Sequence changes in a minibinder against Csm2

The target is the bacterial CRISPR system Cms protein Csm2.

Target sequence: MVGPGGNRNNYQRQDTRAAYNNRQPQSAQPQPQPVPAEKLPAEYVDQAEAVMLSLRTTDKHGNLKFNITASKIRKILTLVTDILNEERFNKNAELNQANIQRLSMARVRIAYDAGRDNGVKEFAEKAKLLNYIKGIGKSRAEFIRFAEYMEALVAWHRYLGGEN

Starting binder sequence: LRAQIKAGKVRKAELYTELAAKMVILKASWKAFVAVAGQTGPDARRASAAPNSIQQQLLVVVIKLWDTDDKIQALREKLEAMGGTDDSN

Backbone model:
């Protein structure tokens, strides 16, 4: 005799796992995010080069390519440059409150796009975009450094053959 | 339309050459910045700011490349709508 409830246990466990997995990916209480806040390193230009080289792949014909397209990386850059255009004129050490909120929304937007596009996902993860955005806090100077990092990433992407 | 597409491709090659040259300048500016990292004073602060200017110039070139790509694509679509094909020469 197979164990009592073994049949029911197996089905319940499988059903629970499927439902659990279906509800768990982000339902787990916005899990303490796996990405801690980090400060952008002093050598962020070299890091931007290394990130983009690590993202470059080869198609079946031997051509070098990126999974993230120019269109997608441009959308992310626009989120940052919209804030930058206002913060250029801010003389305070802290970001304007509205722009702190816009940075929070940029994190949400990047995470959303990463969930829908594997090219955006690997870019955001390898470039540590969410880590560095969290590391900005309210600091205008750290935001400016992050914007410069994004500009370097975009330049390396296009230089290394990134197109649509 | 074919002549305009060819001119766009020439423009794109010129912009890519400019991008490559500015990437060289960025790396040199970055090397100078790293050499003064951790130092204080006005010279260190000025060297720390130098890469920012070249990065802004790089962004301008990238935007021009994106715009040129868009223009070439629009011209190809218009040519195809008229029954033509892009010149393979």
């Amino acid at each position: 005799m197979v164990g009592p409830g073994g049949n029911r246990n197996n089905y319940q466990r499988q059903d629970t796992r499927a439902a659990y997995n279906n509800r768990q990916p982000q339902s787990a209480q916005p899990q303490p995010q796996p990405v801690p806040a980090e400060k952008l390193p002093a050598e962020y230009v070299d890091q931007a080069e290394a990130v983009m080289l690590s993202l470059r792949t080869t198609d079946k014909h031997g051509n070098l390519k990126f999974n993230i397209t120019a269109s997608k990386i441009r959308k992310i850059l626009t989120l940052v440059t919209d804030i930058l255009n206002e913060e250029r004129f801010n003389k305070n050490a802290e970001l304007n409150q509205a722009n702190i909120q816009r940075l929070s929304m940029a994190r949400v937007r990047i995470a959303y796009d990463a969930g829908r596009d594997n090219g955006v996902k690997e870019f955001a993860e390898k470039a540590k975009l969410l880590n560095y955005i969290k590391g900005i806090g309210k600091s205008r100077a750290e935001f400016i450094r992050f914007a410069e990092y994004m500009e370097a990433l975009v330049a390396w992407h296009r230089y290394l053959g990134g197109e649509n | 339309l074919r002549a305009q597409i060819k001119a766009g491709k020439v423009r794109k090659a010129e912009l890519y050459t400019e991008l490559a040259a500015k990437m060289v300048i960025l790396k040199a500016s970055w090397k100078a910045f790293v050499a003064v990292a951790g130092q204080t004073g006005p010279d260190a602060r000025r060297a720390s700011a130098a890469p920012n200017s070249i990065q802004q110039q790089l962004l301008v070139v990238v935007i021009k490349l994106w715009d040129t790509d868009d223009k070439i694509q629009a011209l190809r679509e218009k040519l195809e709508a008229m029954g033509g094909t892009d010149d393979s020469n």

All structures and binding outcomes here are computed predictions, not laboratory measurements.

Is changing Pro51 to Leu, in the binder's second helix, harmful or helpful?

Result: Helpful, apparently, with a large gain in predicted binding. Proline makes no steady target contact, while leucine grazes target Tyr44, and binder Gln55 now rests against target Glu148. These additions are modest, so the benefit may come mainly from removing a proline, which interrupts a helix's backbone hydrogen bonds. This mutant becomes the template, the best design so far, on which further changes are made.

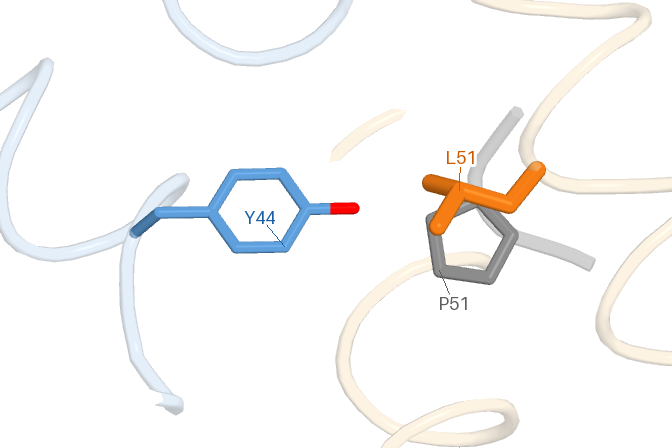
Pro51 to Leu beside target Tyr44, with the old side chain gray, the new one orange and the target blue. The close-ups each come from a single predicted structure, whose polar contacts are dashed; the text goes by what most predictions agree on, which may be fewer bonds.

Would Tyr16 to Lys with Phe33 to Tyr be a step backward for this binder?

Result: No, the prediction is more like standing still. Both positions lie in the first helix. Binder Tyr16 leans on target Tyr159 and hydrogen-bonds to its backbone, and lysine loses both contacts. Neither ring at position 33 steadily touches the target, though binder Leu59 gains contact with target Glu151. The template is unchanged.

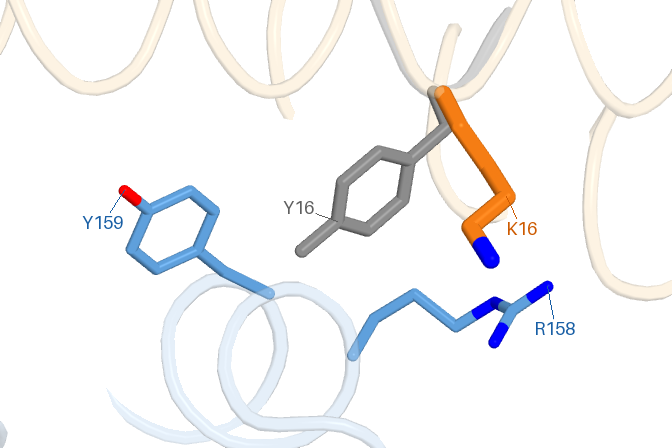
Tyr16 to Lys, with target Arg158 and Tyr159.

Will the target be bound less tightly after the binder changes Gln56 to Ser and Leu58 to Met?

Result: Yes, less tightly, according to the model. In the second helix, serine loses the hydrogen bond from Gln56 to target Glu151, probably because it is too short. Methionine meets target Ala155 as leucine does, while binder Val62 shifts from target Val154 to Ala155. Either change could be responsible, and neither is kept.

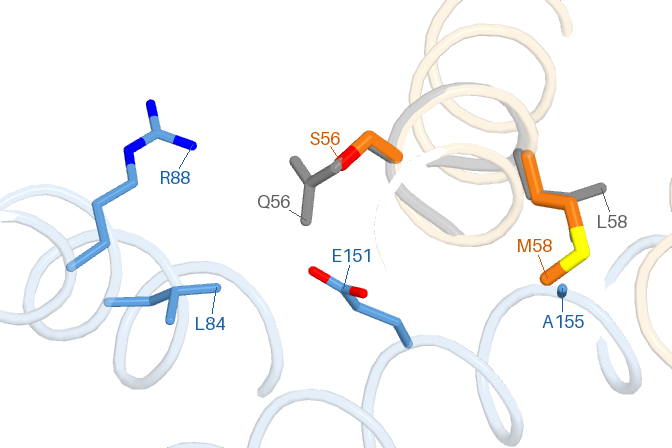
Gln56 to Ser and Leu58 to Met, with target Leu84, Arg88, Glu151 and Ala155.

Would passing over the mutant with Met23 to Trp and Gln55 to Lys mean missing a better binder?

Result: No, predicted binding declines sharply. In the template, Met23 on the first helix nestles among target Ala155, Trp156 and Tyr159, while Gln55 hydrogen-bonds to the backbone of target Glu148. The mutant cannot be placed reliably, so its contacts are unknown. Tryptophan may be too bulky here, but its effect cannot be separated from the lysine's. Both are dropped.

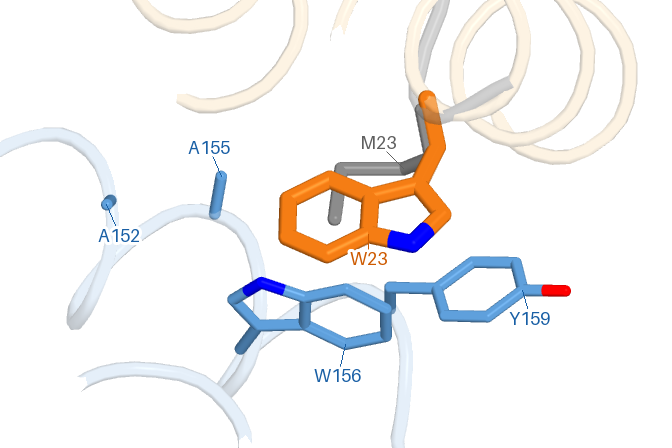
Met23 to Trp laid onto the template's pose, with target Ala152, Ala155, Trp156 and Tyr159.

Does binding rise after the binder changes Gln55 to Lys and Asp70 to Ser?

Result: No, it is predicted to fall steeply. Asp70, in the second helix, only brushes target Arg74 in the template, and the mutant has no trustworthy bound arrangement. Lys55 is shared with the previous mutant, which casts suspicion on it despite the target's nearby glutamates, though neither mutant isolates it. The template stays.

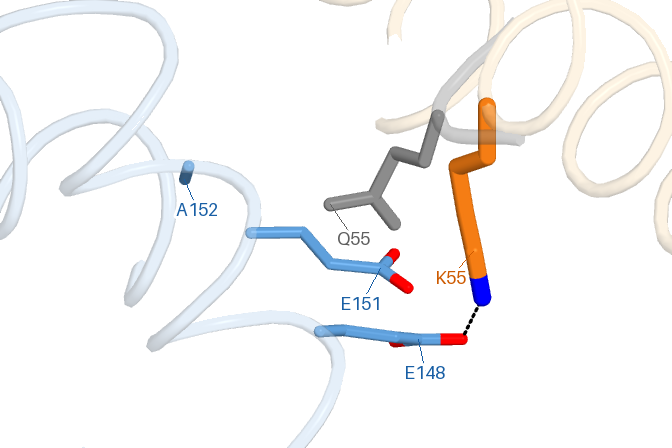
Gln55 to Lys, with target Glu148, Glu151 and Ala152.

Does changing the binder's Trp66 to Asp and Asp69 to Gln weaken its interaction with the target?

Result: Yes, the modelled interaction weakens greatly. On the template's second helix, Trp66 lies against target Arg74, Leu77 and Val154, and Asp69 forms a salt bridge with target Arg158. The mutant's placement is uncertain. Losing a broad nonpolar ring, the arginine's charge partner, or both could explain the decline. Neither change is retained.

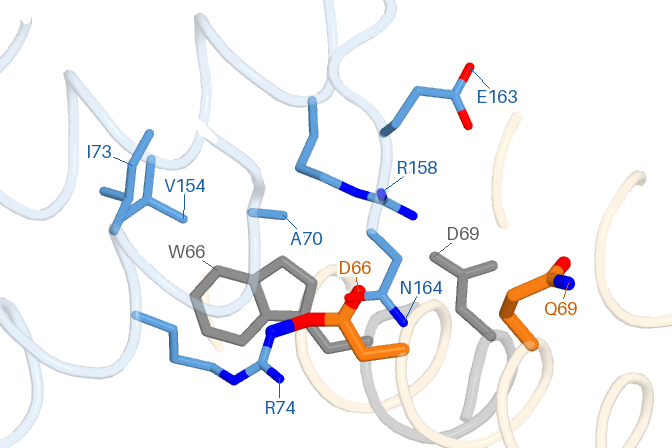
Trp66 to Asp and Asp69 to Gln, with target Ala70, Ile73, Arg74, Val154, Arg158, Glu163 and Asn164.

Is Gln55 to His together with Gln56 to Glu harmful or helpful to the binder?

Result: Harmful, apparently, and predicted binding drops a long way. Histidine keeps the contacts with target Glu148 and adds packing and a hydrogen bond with target Tyr44. Glu56 trades the hydrogen bond to target Glu151 for a salt bridge with target Arg88. Farther away, however, binder Trp30 loses its hydrogen bond to target Asp46, and binder Asp67 its salt bridge with target Arg74. The local gains may come at the expense of the wider fit, and the template stands.

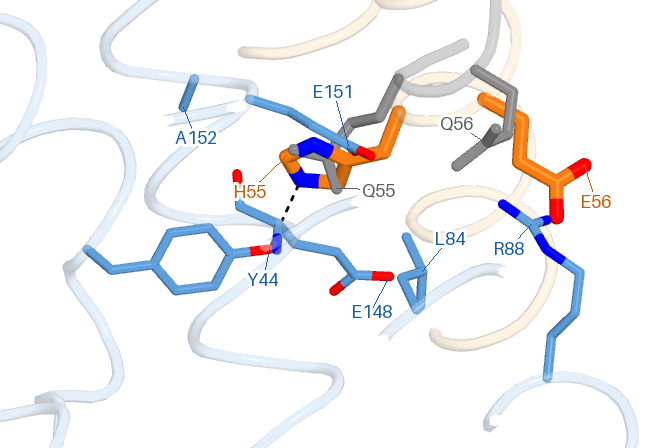
Gln55 to His and Gln56 to Glu, with target Tyr44, Leu84, Arg88, Glu148, Glu151 and Ala152.

Would Asn52 to Ser be a step backward for this binder?

Result: No, predicted binding roughly holds its ground. Asparagine, on the second helix, skims target Glu148, whereas serine hydrogen-bonds to it. Such a bond may gain little because it replaces bonds to water. The change is not adopted here.

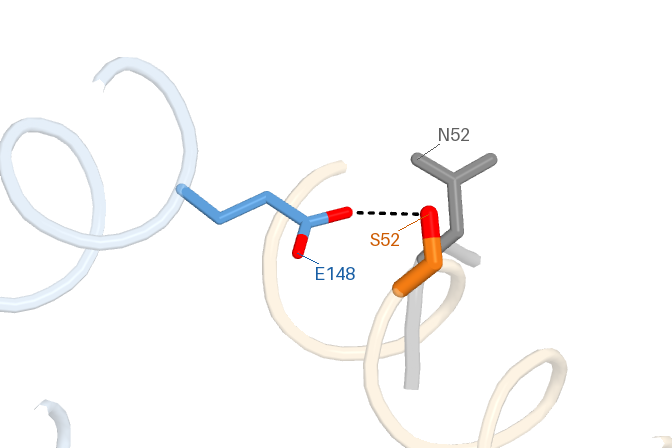
Asn52 to Ser, with target Glu148.

Will the target be bound less tightly after changing only the binder's Tyr16 to Lys?

Result: No, about equally tightly in the prediction. The tyrosine's contacts with target Tyr159 give way to a faint touch on target Glu163, and binder Asp69 no longer sits near that like charge. The ring seems dispensable, perhaps because binder Leu19 and Met23 also cover Tyr159. The template keeps tyrosine.

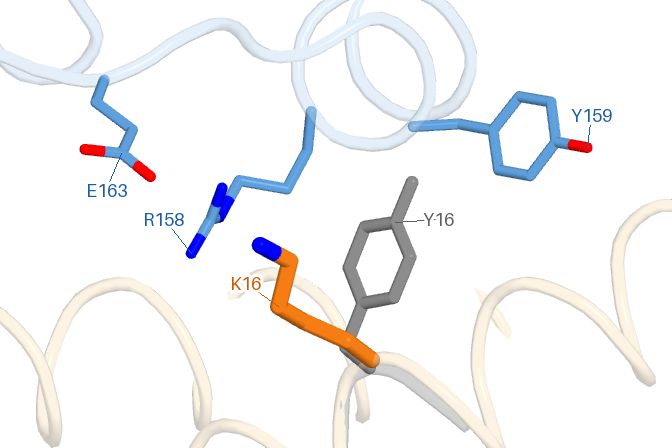
Tyr16 to Lys, with target Arg158, Tyr159 and Glu163.

Would passing over the mutant with Asn52 to Ser and Gln55 to Leu mean missing a better binder?

Result: Yes, it is predicted to bind better. Leucine gives up the hydrogen bond to the backbone of target Glu148 but fits against target Glu148, Glu151 and Ala152, plausibly using the alanine's methyl group and the glutamates' carbon stems as a nonpolar surface. Ser52 only grazes target Glu148 and makes little difference alone, so leucine probably supplies the gain. Binder Trp30 loses a contact with target Ala42. Both changes enter the template.

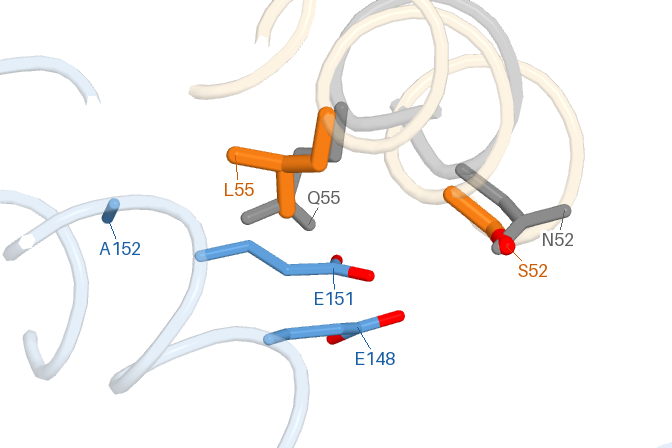
Asn52 to Ser and Gln55 to Leu, with target Glu148, Glu151 and Ala152.

Does binding rise after Tyr16 to Lys in this new template?

Result: No, computed binding stays flat. Lysine finds no lasting partner to replace target Tyr159, suggesting again that a visible contact need not be an important one. The change is not carried forward.

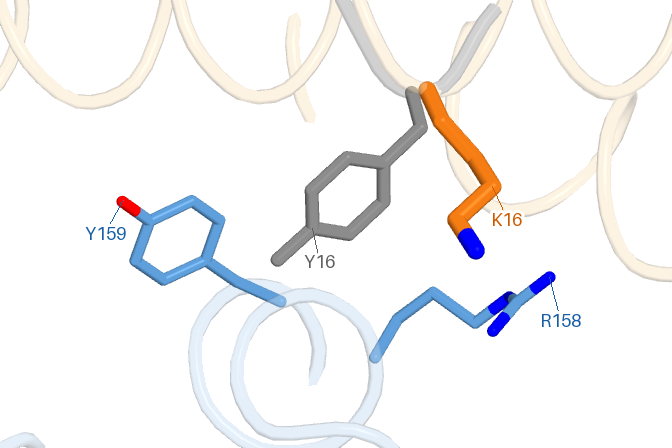
Tyr16 to Lys, beside target Arg158 and Tyr159.

Does changing the binder's Leu55 to Arg and Ile63 to Val weaken the interaction?

Result: Yes, the predicted interaction weakens. Arginine forms salt bridges with target Glu148 and Glu151, but loses target Ala152 and approaches the positive target Arg88. Position 63, also in the second helix, lightly touches target Arg74 either way. Binder Trp30, Leu59 and Val62 lose packing against target Asp46, Leu77 and Val154, respectively. The new charge pairs seem not to repay the poorer fit, though valine may share the blame. Neither change is kept.

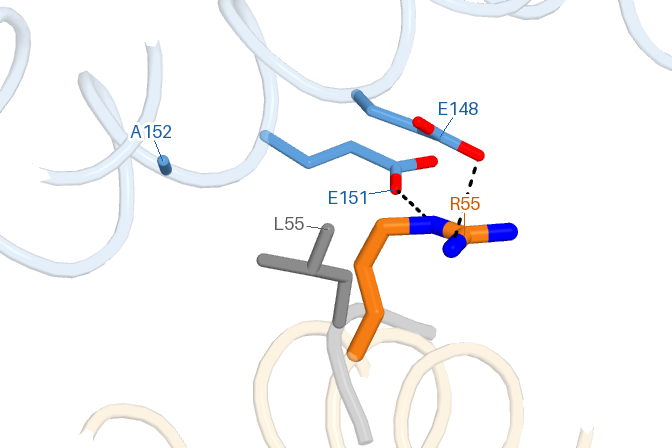
Leu55 to Arg, with target Glu148, Glu151 and Ala152.

Is Lys12 to Leu with Leu26 to Ile, both in the binder's first helix, harmful or helpful?

Result: Harmful, going by the prediction. Lys12 has a salt bridge with target Glu163, despite lying near target Arg158, whereas leucine makes only glancing contact with those two and target Asn164. Ile26 loses the hold of Leu26 on target Val45, perhaps because it branches closer to the backbone. Either loss could matter, and the template is unchanged.

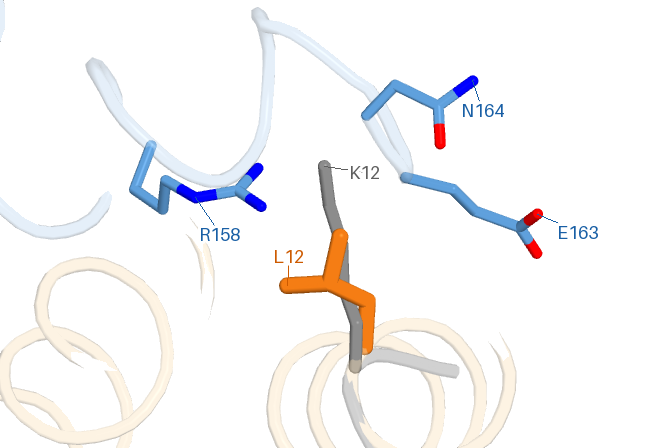
Lys12 to Leu, with target Arg158, Glu163 and Asn164.

Would Leu58 to Lys be a step backward for this binder?

Result: Yes, predicted binding worsens severely. Leu58 sits against target Ala155, and the mutant yields no dependable pose. A likely reason is that lysine brings a charge onto a nonpolar spot that cannot compensate for its lost water. Leucine stays.

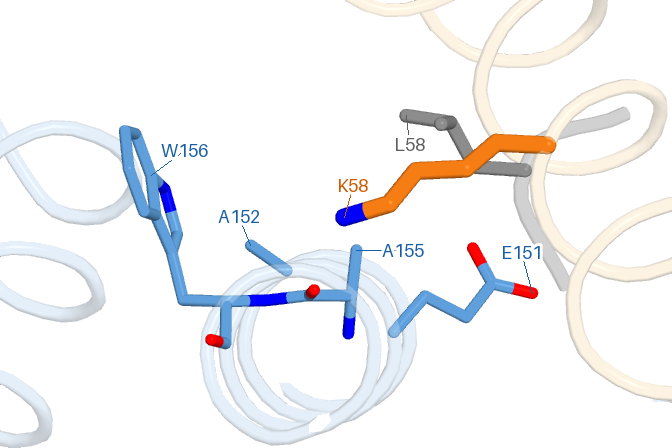
Leu58 to Lys laid onto the template's pose, with target Glu151, Ala152, Ala155 and Trp156.

Will the target be bound less tightly after changing the binder's Trp30 to Leu?

Result: Yes, it is expected to be bound less tightly. From the first helix, tryptophan spans target Glu43, Tyr44, Val45 and Asp46 and hydrogen-bonds to Asp46. Leucine reaches only Val45 and Asp46, and its side chain cannot donate that bond. A new hydrogen bond from binder Ser52 to target Glu148 apparently fails to make up the difference. Tryptophan stays.

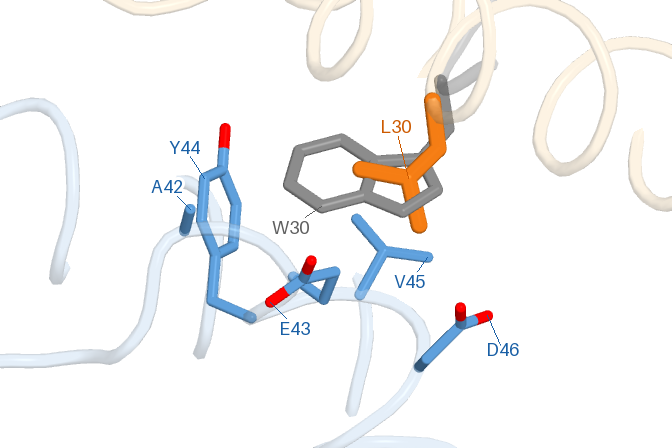
Trp30 to Leu, with target Ala42, Glu43, Tyr44, Val45 and Asp46.

The best design overall carries Pro51 to Leu, Asn52 to Ser and Gln55 to Leu. It is predicted to bind far better than the start, with a confidently modelled interface.

Final binder sequence: LRAQIKAGKVRKAELYTELAAKMVILKASWKAFVAVAGQTGPDARRASAALSSILQQLLVVVIKLWDTDDKIQALREKLEAMGGTDDSN

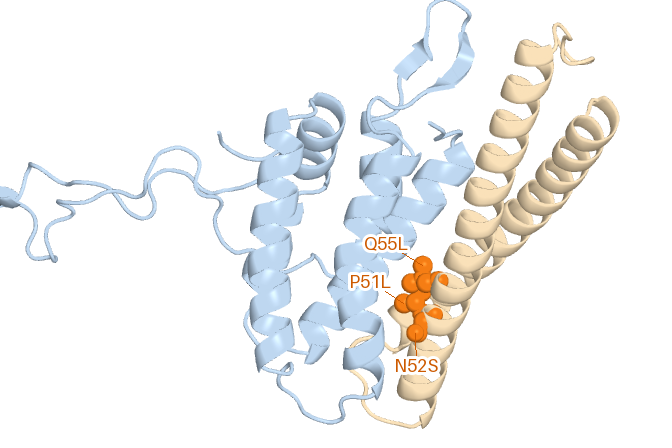
The final complex, with the target pale blue, the binder pale orange and side chains that differ from the start as orange spheres.

What does this target want from a binder? The predictions favor two helices presenting a largely nonpolar face. The clearest preferences are leucine over proline at binder position 51, Leu58 against target Ala155, and the broad ring of Trp30 across target Glu43 to Asp46. Leucine also appears best of the residues tried at 55, despite the acidic surroundings.

Paired changes give less certain support for keeping the binder's nonpolar Met23, Leu26 and Trp66, its hydrogen-bonding Gln56, and its charged Lys12 and Asp69, which pair with target Glu163 and Arg158, respectively. Binder positions 16, 33 and 52 tolerate the changes tried. The predictions argue against lysine at 58, probably against positive charge at 55, and against adding polar contacts at the cost of the fit elsewhere.